# Mutating a nanobody against SAICAR synthase

The target was phosphoribosylaminoimidazolesuccinocarboxamide (SAICAR) synthase: MKLITEGKVKTVYQGDDAQQVIIEYHDKVTAGNGEMVDHPLGKGSLCCSISALIFETLAKEHIPTHYINMVGANKMICKKVEIVPLEVICRNRAAGSIVRETTLQEGYSLPHPIVEFFLKDDSKHDPLLTKDRVRLMGYDPEPFIEMTLRINDILRSVFYITGIDLVDFKIEFGYTAHGELLLADEISPDSMRLWKIGGDERFDKDLFRNDEGDIVPAYREILDRLQPLAIQ

The starting nanobody, numbered sequentially rather than by an antibody scheme, was: ELQLVESGGGLVQAGGSLTVSCAASGFTNNTVYTGWSRQAPGKERELVAAILLERIIYYADTVKGRFTISRDNAKNTLYLQMNSLKPEDTAMYYCAKGLFRGGDVTDYWGQGTQVTVSG

Predicted starting complex, target first:
């Protein structure tokens, strides 16, 4: 397979179809802008399976995504897109950078969901962008906001019924060669904050960031909770 | 104000069937789920069936394959068809709705309708 891009935890190969790629998920977790690294066995296949289930659920709810299907345990075939160089974060509850950068306390329930944009540029430490700055970069922020809030409505409900509070998540978008805007990249506990309702347990990458536990059993728990809903 | 009114409960023989319904009125924005919870004497309330959005359906393991949830959006009515009823299904059945209030969920219930399974 011909390599297109090698990321921190995923590798992208050219597919047999010119409009498709193959994304390989690795047994690798990183934090601190790549300064913290580990290689948990089985993590890649868990993130791949969880992302596939979420993309399938979103597609049933008419969200356009790049996902086509899984190949083996840790690879997926996706539509080829040019990635928009933005990280789009939706927040329902305060955690992470919003706690460090405002007066909000961790766990504060936001009065309504918010959508924030960050530049995908590690050398600049992914700075926060206002909507006007997104426009200066040549992108209309409103379609991203609308789709992100729709995704949030779907995922909040799905996780809630399984006993999980969806605190926040990061997504990325891309355009096909024909100009179609698709949800791209991945949606997994690597890019979400997932807290147990009625307890203190976390099921996401913060376990690794904070040295608070093993992410493989936590990610498996998320997969196990989601699988019964996907069958229905 | 959200109001949930259940009806259709009653006494039924084991192995029988019963349909309960819920008429809903009031606020419907920010809905997490709409469904049915039940509470047997001396037990905690449990969610037995729910509809998320329009297409995602949840059933508790204890009722899966026997109960069917549906709704008629034109009438704002939620239904629970209960087949192959067992004495263990005896409970007060509540129409339930969860609403997002910011980052939290608030659950609402009606007064309930009694289902009693004998034999």
């Amino acid at each position: 397979m011909k390599l297109i891009t090698e990321g921190k935890v995923k590798t992208v190969y050219q597919g047999d179809d010119a409009q498709q790629v193959i994304i390989e998920y690795h047994d690798k977790v990183t934090a601190g802008n790549g300064e913290m690294v580990d290689h948990p066995l089985g993590k890649g296949s868990l993130c791949c399976s969880i992302s596939a289930l979420i993309f399938e659920t979103l597609a049933k709810e008419h969200i356009p995504t790049h996902y086509i299907n899984m190949v083996g345990a840790n690879k997926m075939i996706c539509k080829k897109v040019e990635i928009v160089p933005l990280e789009v974060i939706c927040r329902n509850r305060a955690a992470g950078s919003i706690v460090r950068e405002t007066t909000l306390q961790e766990g504060y329930s936001l009065p309504h969901p918010i959508v924030e944009f960050f530049l995908k540029d590690d050398s600049k430490h992914d700075p926060l962008l206002t909507k006007d700055r997104v426009r200066l970069m040549g992108y209309d922020p409103e379609p991203f906001i609308e789709m992100t809030l729709r995704i949030n409505d779907i995922l909040r409900s799905v996780f809630y019924i399984t006993g999980i509070d969806l605190v926040d998540f990061k997504i990325e978008f891309g355009y096909t060669a024909h100009g179609e805007l698709l949800l791209a990249d991945e949606i997994s506990p690597d890019s979400m904050r997932l807290w147990k309702i009625g307890g203190d347990e976390r099921f996401d990458k913060d376990l690794f960031r904070n040295d608070e536990g093993d992410i493989v059993p936590a990610y498996r728990e998320i997969l196990d909770r989601l699988q019964p809903l996907a069958i229905q | 104000e959200l109001q949930l009114v259940e009806s259709g409960g009653g006494l039924v023989q084991a192995g029988g069937s019963l349909t309960v319904s819920c008429a809903a009125s009031g606020f419907t924005n920010n809905t997490v789920y709409t469904g049915w919870s039940r509470q047997a004497p001396g037990k905690e309330r449990e969610l037995v069936a729910a509809i998320l959005l329009e297409r995602i359906i949840y059933y508790a393991d204890t009722v899966k394959g026997r109960f069917t949830i549906s709704r008629d959006n034109a009438k704002n009515t939620l239904y629970l068809q209960m087949n192959s009823l067992k004495p263990e299904d005896t409970a007060m059945y509540y129409c339930a709705k969860g609403l997002f209030r910011g980052g939290d969920v608030t659950d609402y219930w009606g007064q309930g309708t009694q289902v009693t399974v004998s034999g």

However plausible, the structures and binding effects described here were all computed, not measured.

1. The first design changed the binder's Val32 to Asp in CDR1, and Phe100 to Tyr and Val105 to Leu in CDR3. Val32 had touched target Ser157 and Tyr160, Phe100 target Arg156, and Val105 the same Tyr160. With these mutations, predicted binding went down sharply. No reliable pose emerged, so no single cause could be assigned, though burying a charge at position 32 may have been costly.

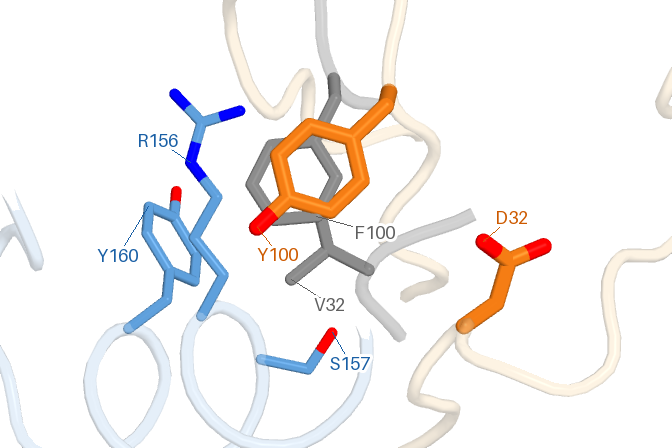
Phe100 to Tyr and Val32 to Asp, with old side chains gray, new ones orange, and target Arg156, Ser157 and Tyr160 blue. Throughout, dashed lines are the polar contacts of just the one model drawn; only those that persist from model to model count as bonds in the text.

2. In CDR2, Leu52 to Ile altered a residue resting on target helix residues Ser157, Val158 and Ile161. The modelled binder appeared to hold about as tightly as the incumbent, still the starting design. Isoleucine lost Val158 but kept the other two contacts, apparently enough for this largely hydrophobic patch.

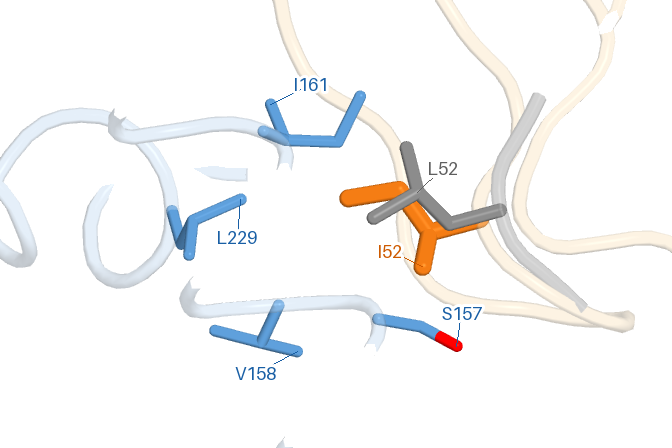
Leu52 to Ile beside target Ser157, Val158 and Ile161.

3. Phe100 to Tyr, on the ring lying against target Arg156, was then tried alone. Next to the incumbent, this variant was predicted to bind about equally well. Tyrosine kept that contact, which suggested that the first design's loss involved position 32 or 105.

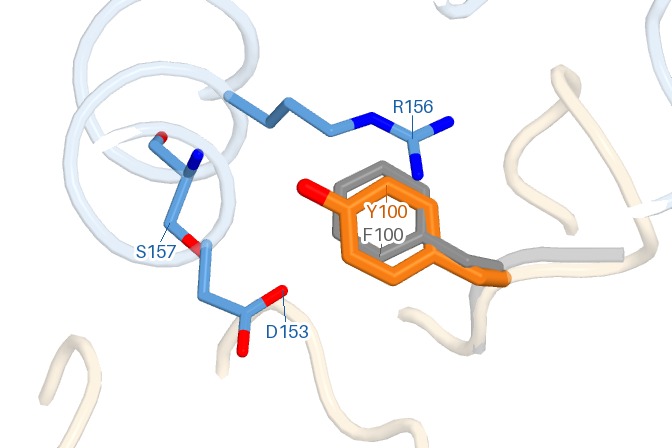
Phe100 to Tyr near target Asp153, Arg156 and Ser157.

4. Phe100 to Trp enlarged the same ring beside target Arg156. The computed effect on binding was essentially neutral. The indole still lay on the arginine, while backbone hydrogen bonds elsewhere were gained and lost, perhaps cancelling out.

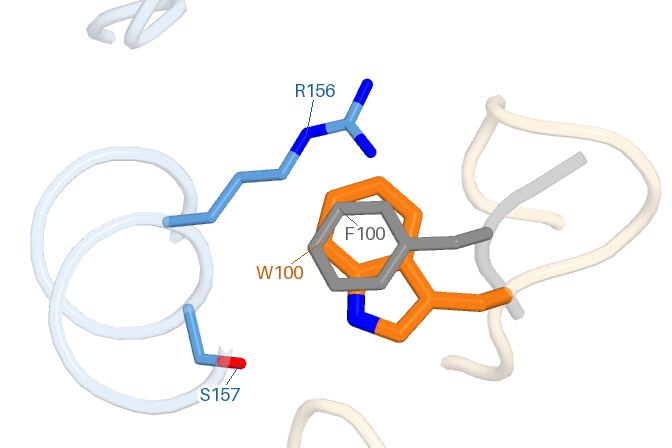
Phe100 to Trp with target Arg156 and Ser157.

5. Leu53 to Gly removed a CDR2 side chain that had leaned on target Glu61 and Ile154. Predicted binding went up, and this design became the incumbent. Glycine only grazed Glu61, but the backbone of neighbouring binder Glu54 now hydrogen-bonded to it. Less bulk and more flexibility probably let the loop settle against the acid.

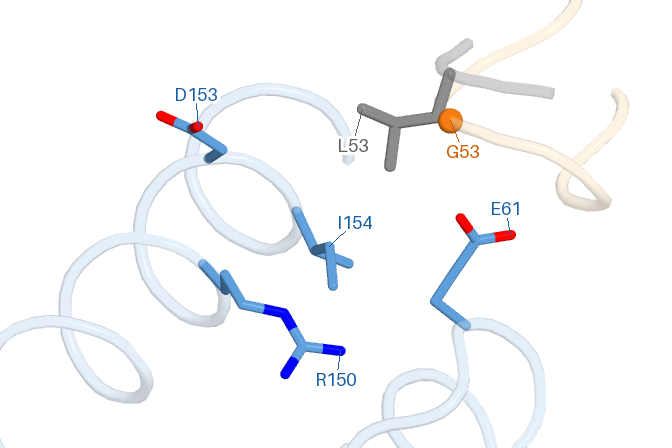
Leu53 to Gly near target Glu61 and Ile154.

6. Phe100 to Tyr was repeated on the Gly53 background, again at the contact with target Arg156. In the prediction, the binder held about as tightly as the incumbent. Tyrosine added a hydrogen bond to the Arg156 backbone, which may only have repaid the cost of taking its hydroxyl out of water.

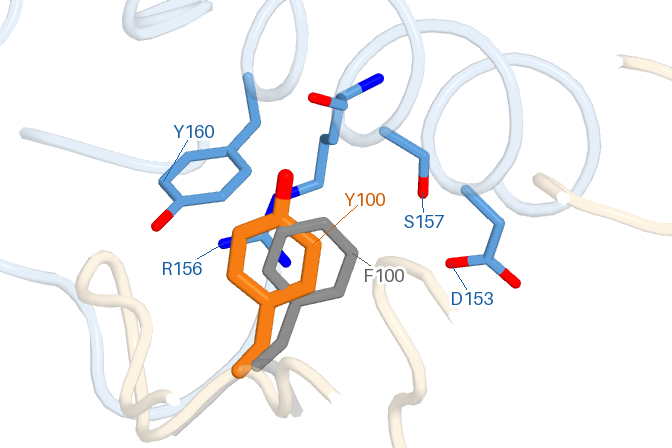
Phe100 to Tyr with target Arg156, Ser157 and Tyr160.

7. Tyr59 to Leu replaced a CDR2 residue that just brushed target Gln232. Next to the incumbent, the variant was predicted to bind worse. Leucine was equally peripheral, yet binder Glu54 and Arg55 lost their backbone bonds to target Glu61, and binder Leu52 left target Ile161. The tyrosine probably supported the loop's shape.

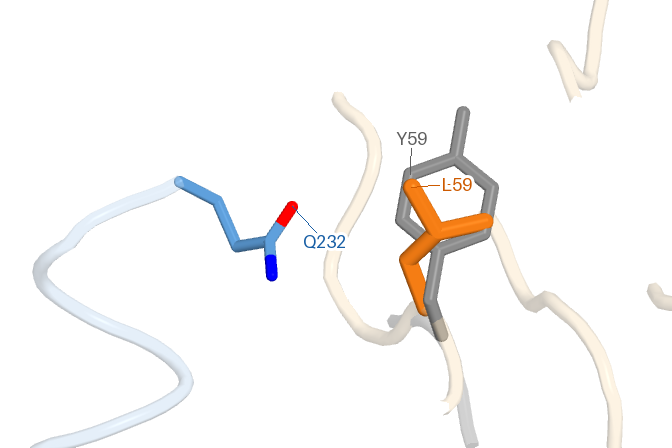
Tyr59 to Leu beside target Gln232.

8. Asp107 to Glu lengthened a CDR3 side chain that scarcely reached target Tyr160. The computed effect on binding was an improvement, and Glu107 joined Gly53 in the incumbent. Glutamate hydrogen-bonded to Tyr160, the extra methylene presumably bringing the carboxylate within range.

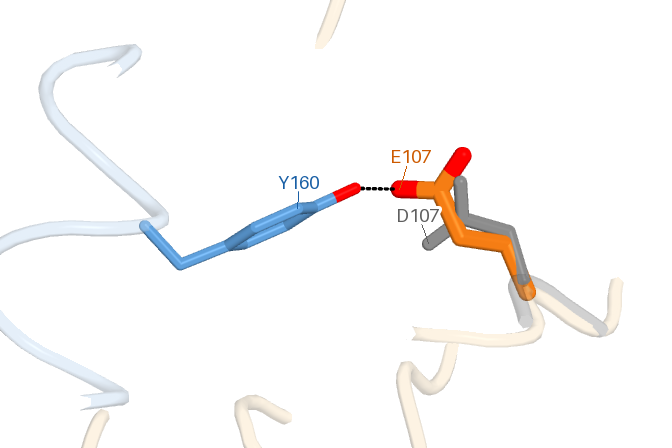
Asp107 to Glu beside target Tyr160.

9. Gly102 to Lys added a side chain where the CDR3 backbone had hydrogen-bonded to target Arg156. Predicted binding went down. Lysine lost that bond and merely skimmed target Ser109, while binder Gly103 exchanged its bonds to target Arg93 and Leu110 for one to Arg156. The loop likely needed glycine's small size or backbone freedom here.

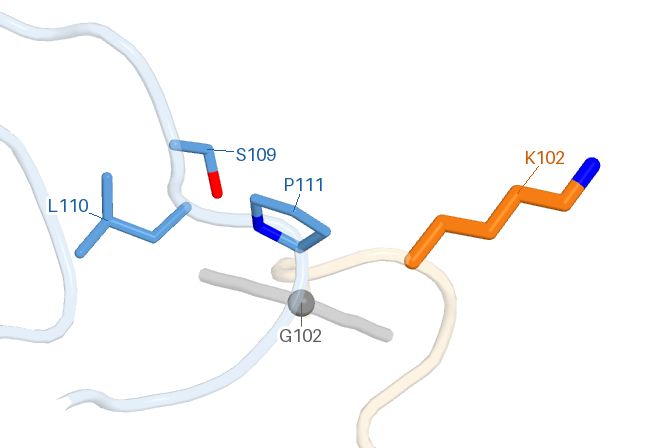
Gly102 to Lys near target Ser109, Leu110 and Pro111.

10. This design combined Val32 to Leu, Ile57 to Asp and Glu107 to Asp. On the target, Val32 had contacted Ser157 and Tyr160, Ile57 had grazed Leu229 and Gln232, and Glu107 had bonded to Tyr160. The modelled binder appeared to hold less tightly than the incumbent. Leu32 kept the valine's contacts and Asp57 gained a backbone bond to Gln232, but Asp107 lost the Tyr160 bond. Given design 8, that reversion was the likeliest cause.

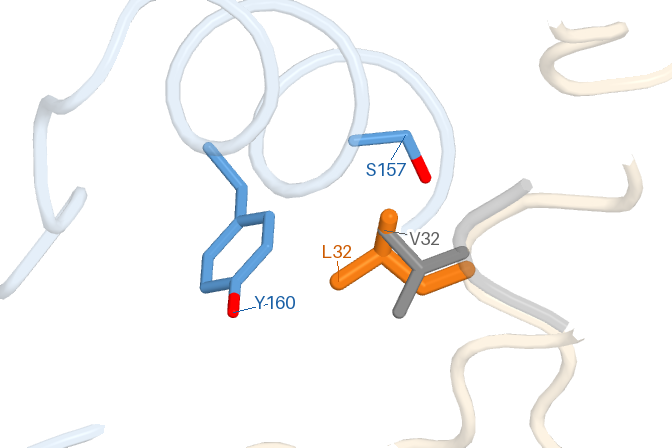
Val32 to Leu with target Ser157 and Tyr160.

11. Tyr33 to Lys, Leu52 to Val and Arg55 to Asn came together. Tyr33 had covered target Tyr160 and Ile161, Leu52 had sat on its helical patch, and the Arg55 backbone had bonded to target Glu61. The variant was predicted to bind about as well as the incumbent. Lys33 kept both contacts, presumably through its aliphatic stem, and Val52 lost only target Val158. Asn55 retained the backbone bond and added contacts with target Lys60, so the main interactions seemed to survive.

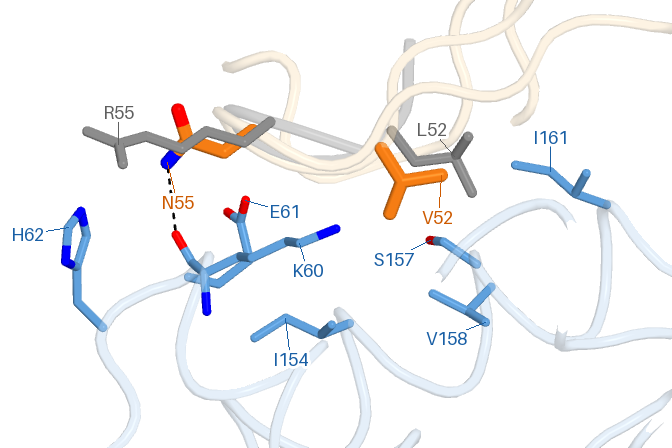
Leu52 to Val and Arg55 to Asn among target Lys60, Glu61, Ser157 and Ile161.

12. Gly103 to Trp changed a CDR3 residue whose backbone had bonded to target loop residues Arg93, Ser109 and Leu110. Against the incumbent, the computed effect was a reduction in binding. Tryptophan spread over target Ser109 through Pro113 and Arg156, but the bonds to Arg93 and Ser109 disappeared, as did binder Gly102's bond to Arg156. The added surface apparently did not make up for the disturbed polar network.

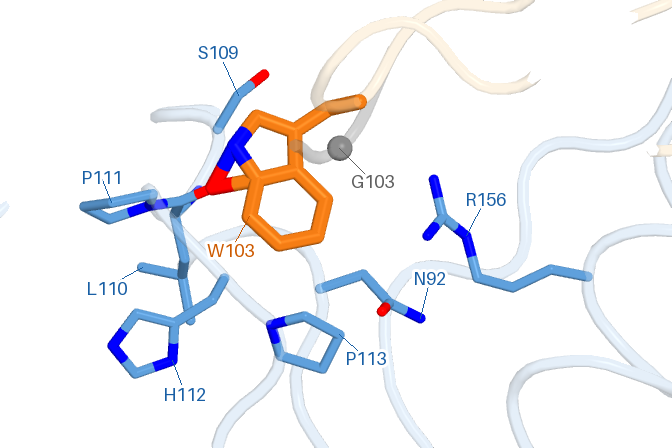
Gly103 to Trp with target Ser109 through Pro113 and Arg156.

13. Phe100 to Arg put a positive charge where the ring had met target Arg156. Predicted binding stayed roughly where it was. The two arginines lay together despite their like charges, suggesting that this contact needed a broad side chain more than a particular chemistry.

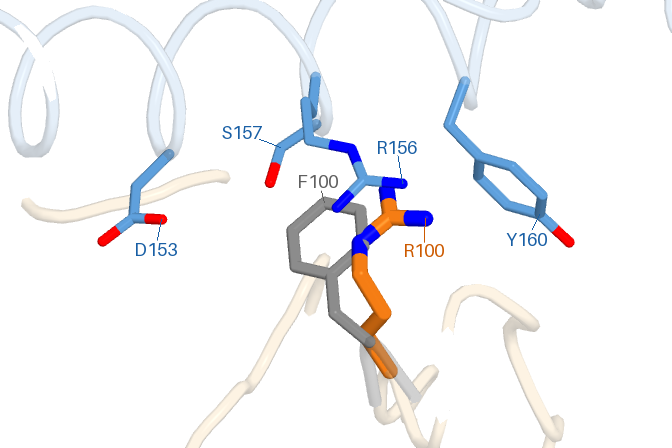
Phe100 to Arg near target Asp153 and Arg156.

14. Val32 to Ala, Thr34 to Asp and Gly103 to Gln were made together. Val32 had touched target Ser157 and Tyr160, Thr34 had no stable target contact, and Gly103 had bonded to target Arg93, Ser109 and Leu110. The modelled binder appeared to hold more tightly, and all three mutations entered the incumbent. Ala32 kept only the backbone bond to Ser157, and Asp34 found no steady partner. Gln103 kept the Ser109 bond, lay against target Asn92 and Arg93, and hydrogen-bonded to target Arg156, Asp165 and the Leu166 backbone. A slender amide that both donates and accepts plausibly suited this polar site better than an indole, although no design isolated its contribution.

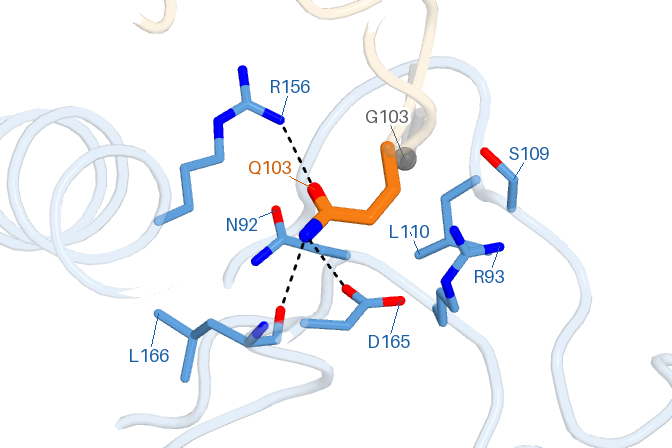
Gly103 to Gln among target Asn92, Arg93, Arg156, Asp165 and Leu166.

15. Ile56 to Arg replaced a CDR2 residue nestled against target Thr57 and Glu61. Next to the new incumbent, the variant was predicted to bind far worse. Arginine formed a salt bridge with Glu61 and reached target Val158, but left Thr57, and binder Glu54 lost its backbone bond to Glu61. Crowding a long, charged group into this spot probably cost more than the ion pair returned.

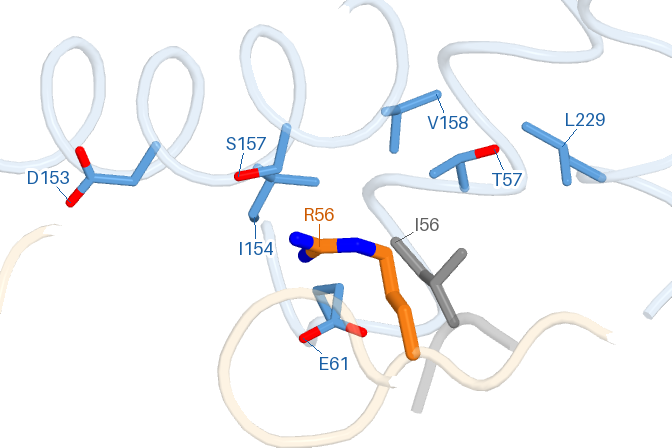
Ile56 to Arg with target Thr57, Glu61 and Val158.

16. Ile57 to Thr altered the adjacent CDR2 residue, in glancing contact with target Leu229 and Gln232. The computed effect on binding was about neutral. Threonine only brushed Leu229, consistent with an edge position that contributed little.

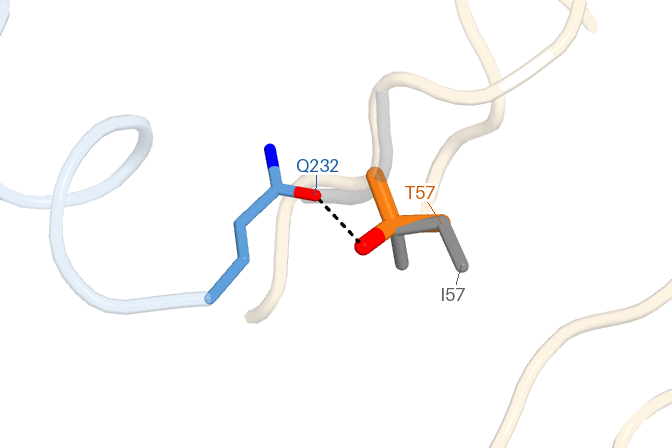
Ile57 to Thr near target Gln232.

17. Leu52 to Tyr placed an aromatic ring where leucine had rested on target Ser157, Val158 and Ile161. Predicted binding went down. Tyrosine kept Ser157 but reached toward target Ile154 and the Asp153 backbone, and both it and the binder's framework Leu47 lost Ile161. The ring was probably too large for a patch that had accepted smaller aliphatic residues.

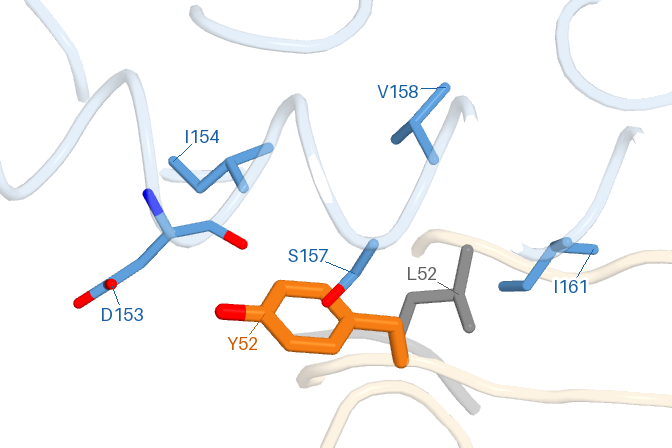
Leu52 to Tyr with target Asp153, Ile154, Ser157 and Ile161.

Design 14 was the best overall, with a confidently modelled interface and far better predicted binding than the start. It carried Val32 to Ala, Thr34 to Asp, Leu53 to Gly, Gly103 to Gln and Asp107 to Glu: ELQLVESGGGLVQAGGSLTVSCAASGFTNNTAYDGWSRQAPGKERELVAAILGERIIYYADTVKGRFTISRDNAKNTLYLQMNSLKPEDTAMYYCAKGLFRGQDVTEYWGQGTQVTVSG

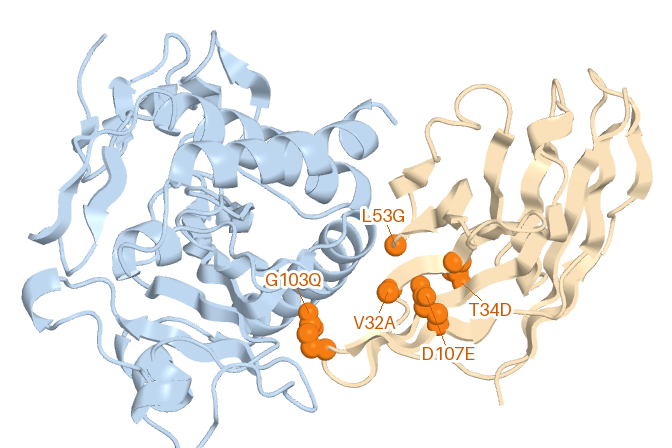
The final complex, with the target pale blue, the binder pale orange and the mutated side chains as orange spheres.

Overall, the predictions favored a binder that covered the target helix from Arg156 to Ile161 with Tyr33, Leu47, Leu52, Phe100 and Val105. Position 52 suited a modest aliphatic side chain, whereas position 100 accepted several large ones without gain. Around this core they favored well-placed hydrogen bonds: Gly53 with the neighbouring CDR2 backbone on target Glu61, Gly102 on target Arg156, and a glutamate at 107 long enough to reach target Tyr160. Gln103 was favored in company with Ala32 and Asp34, next to the salt bridge from binder Asp104 to target Arg93.

The predictions disfavored bulky rings at binder positions 52 and 103, lysine at 102, leucine in place of Tyr59, especially arginine at 56, and possibly aspartate at 32. New contacts, even a salt bridge, were a poor trade when they displaced the packing and backbone bonds that appeared to seat the loops.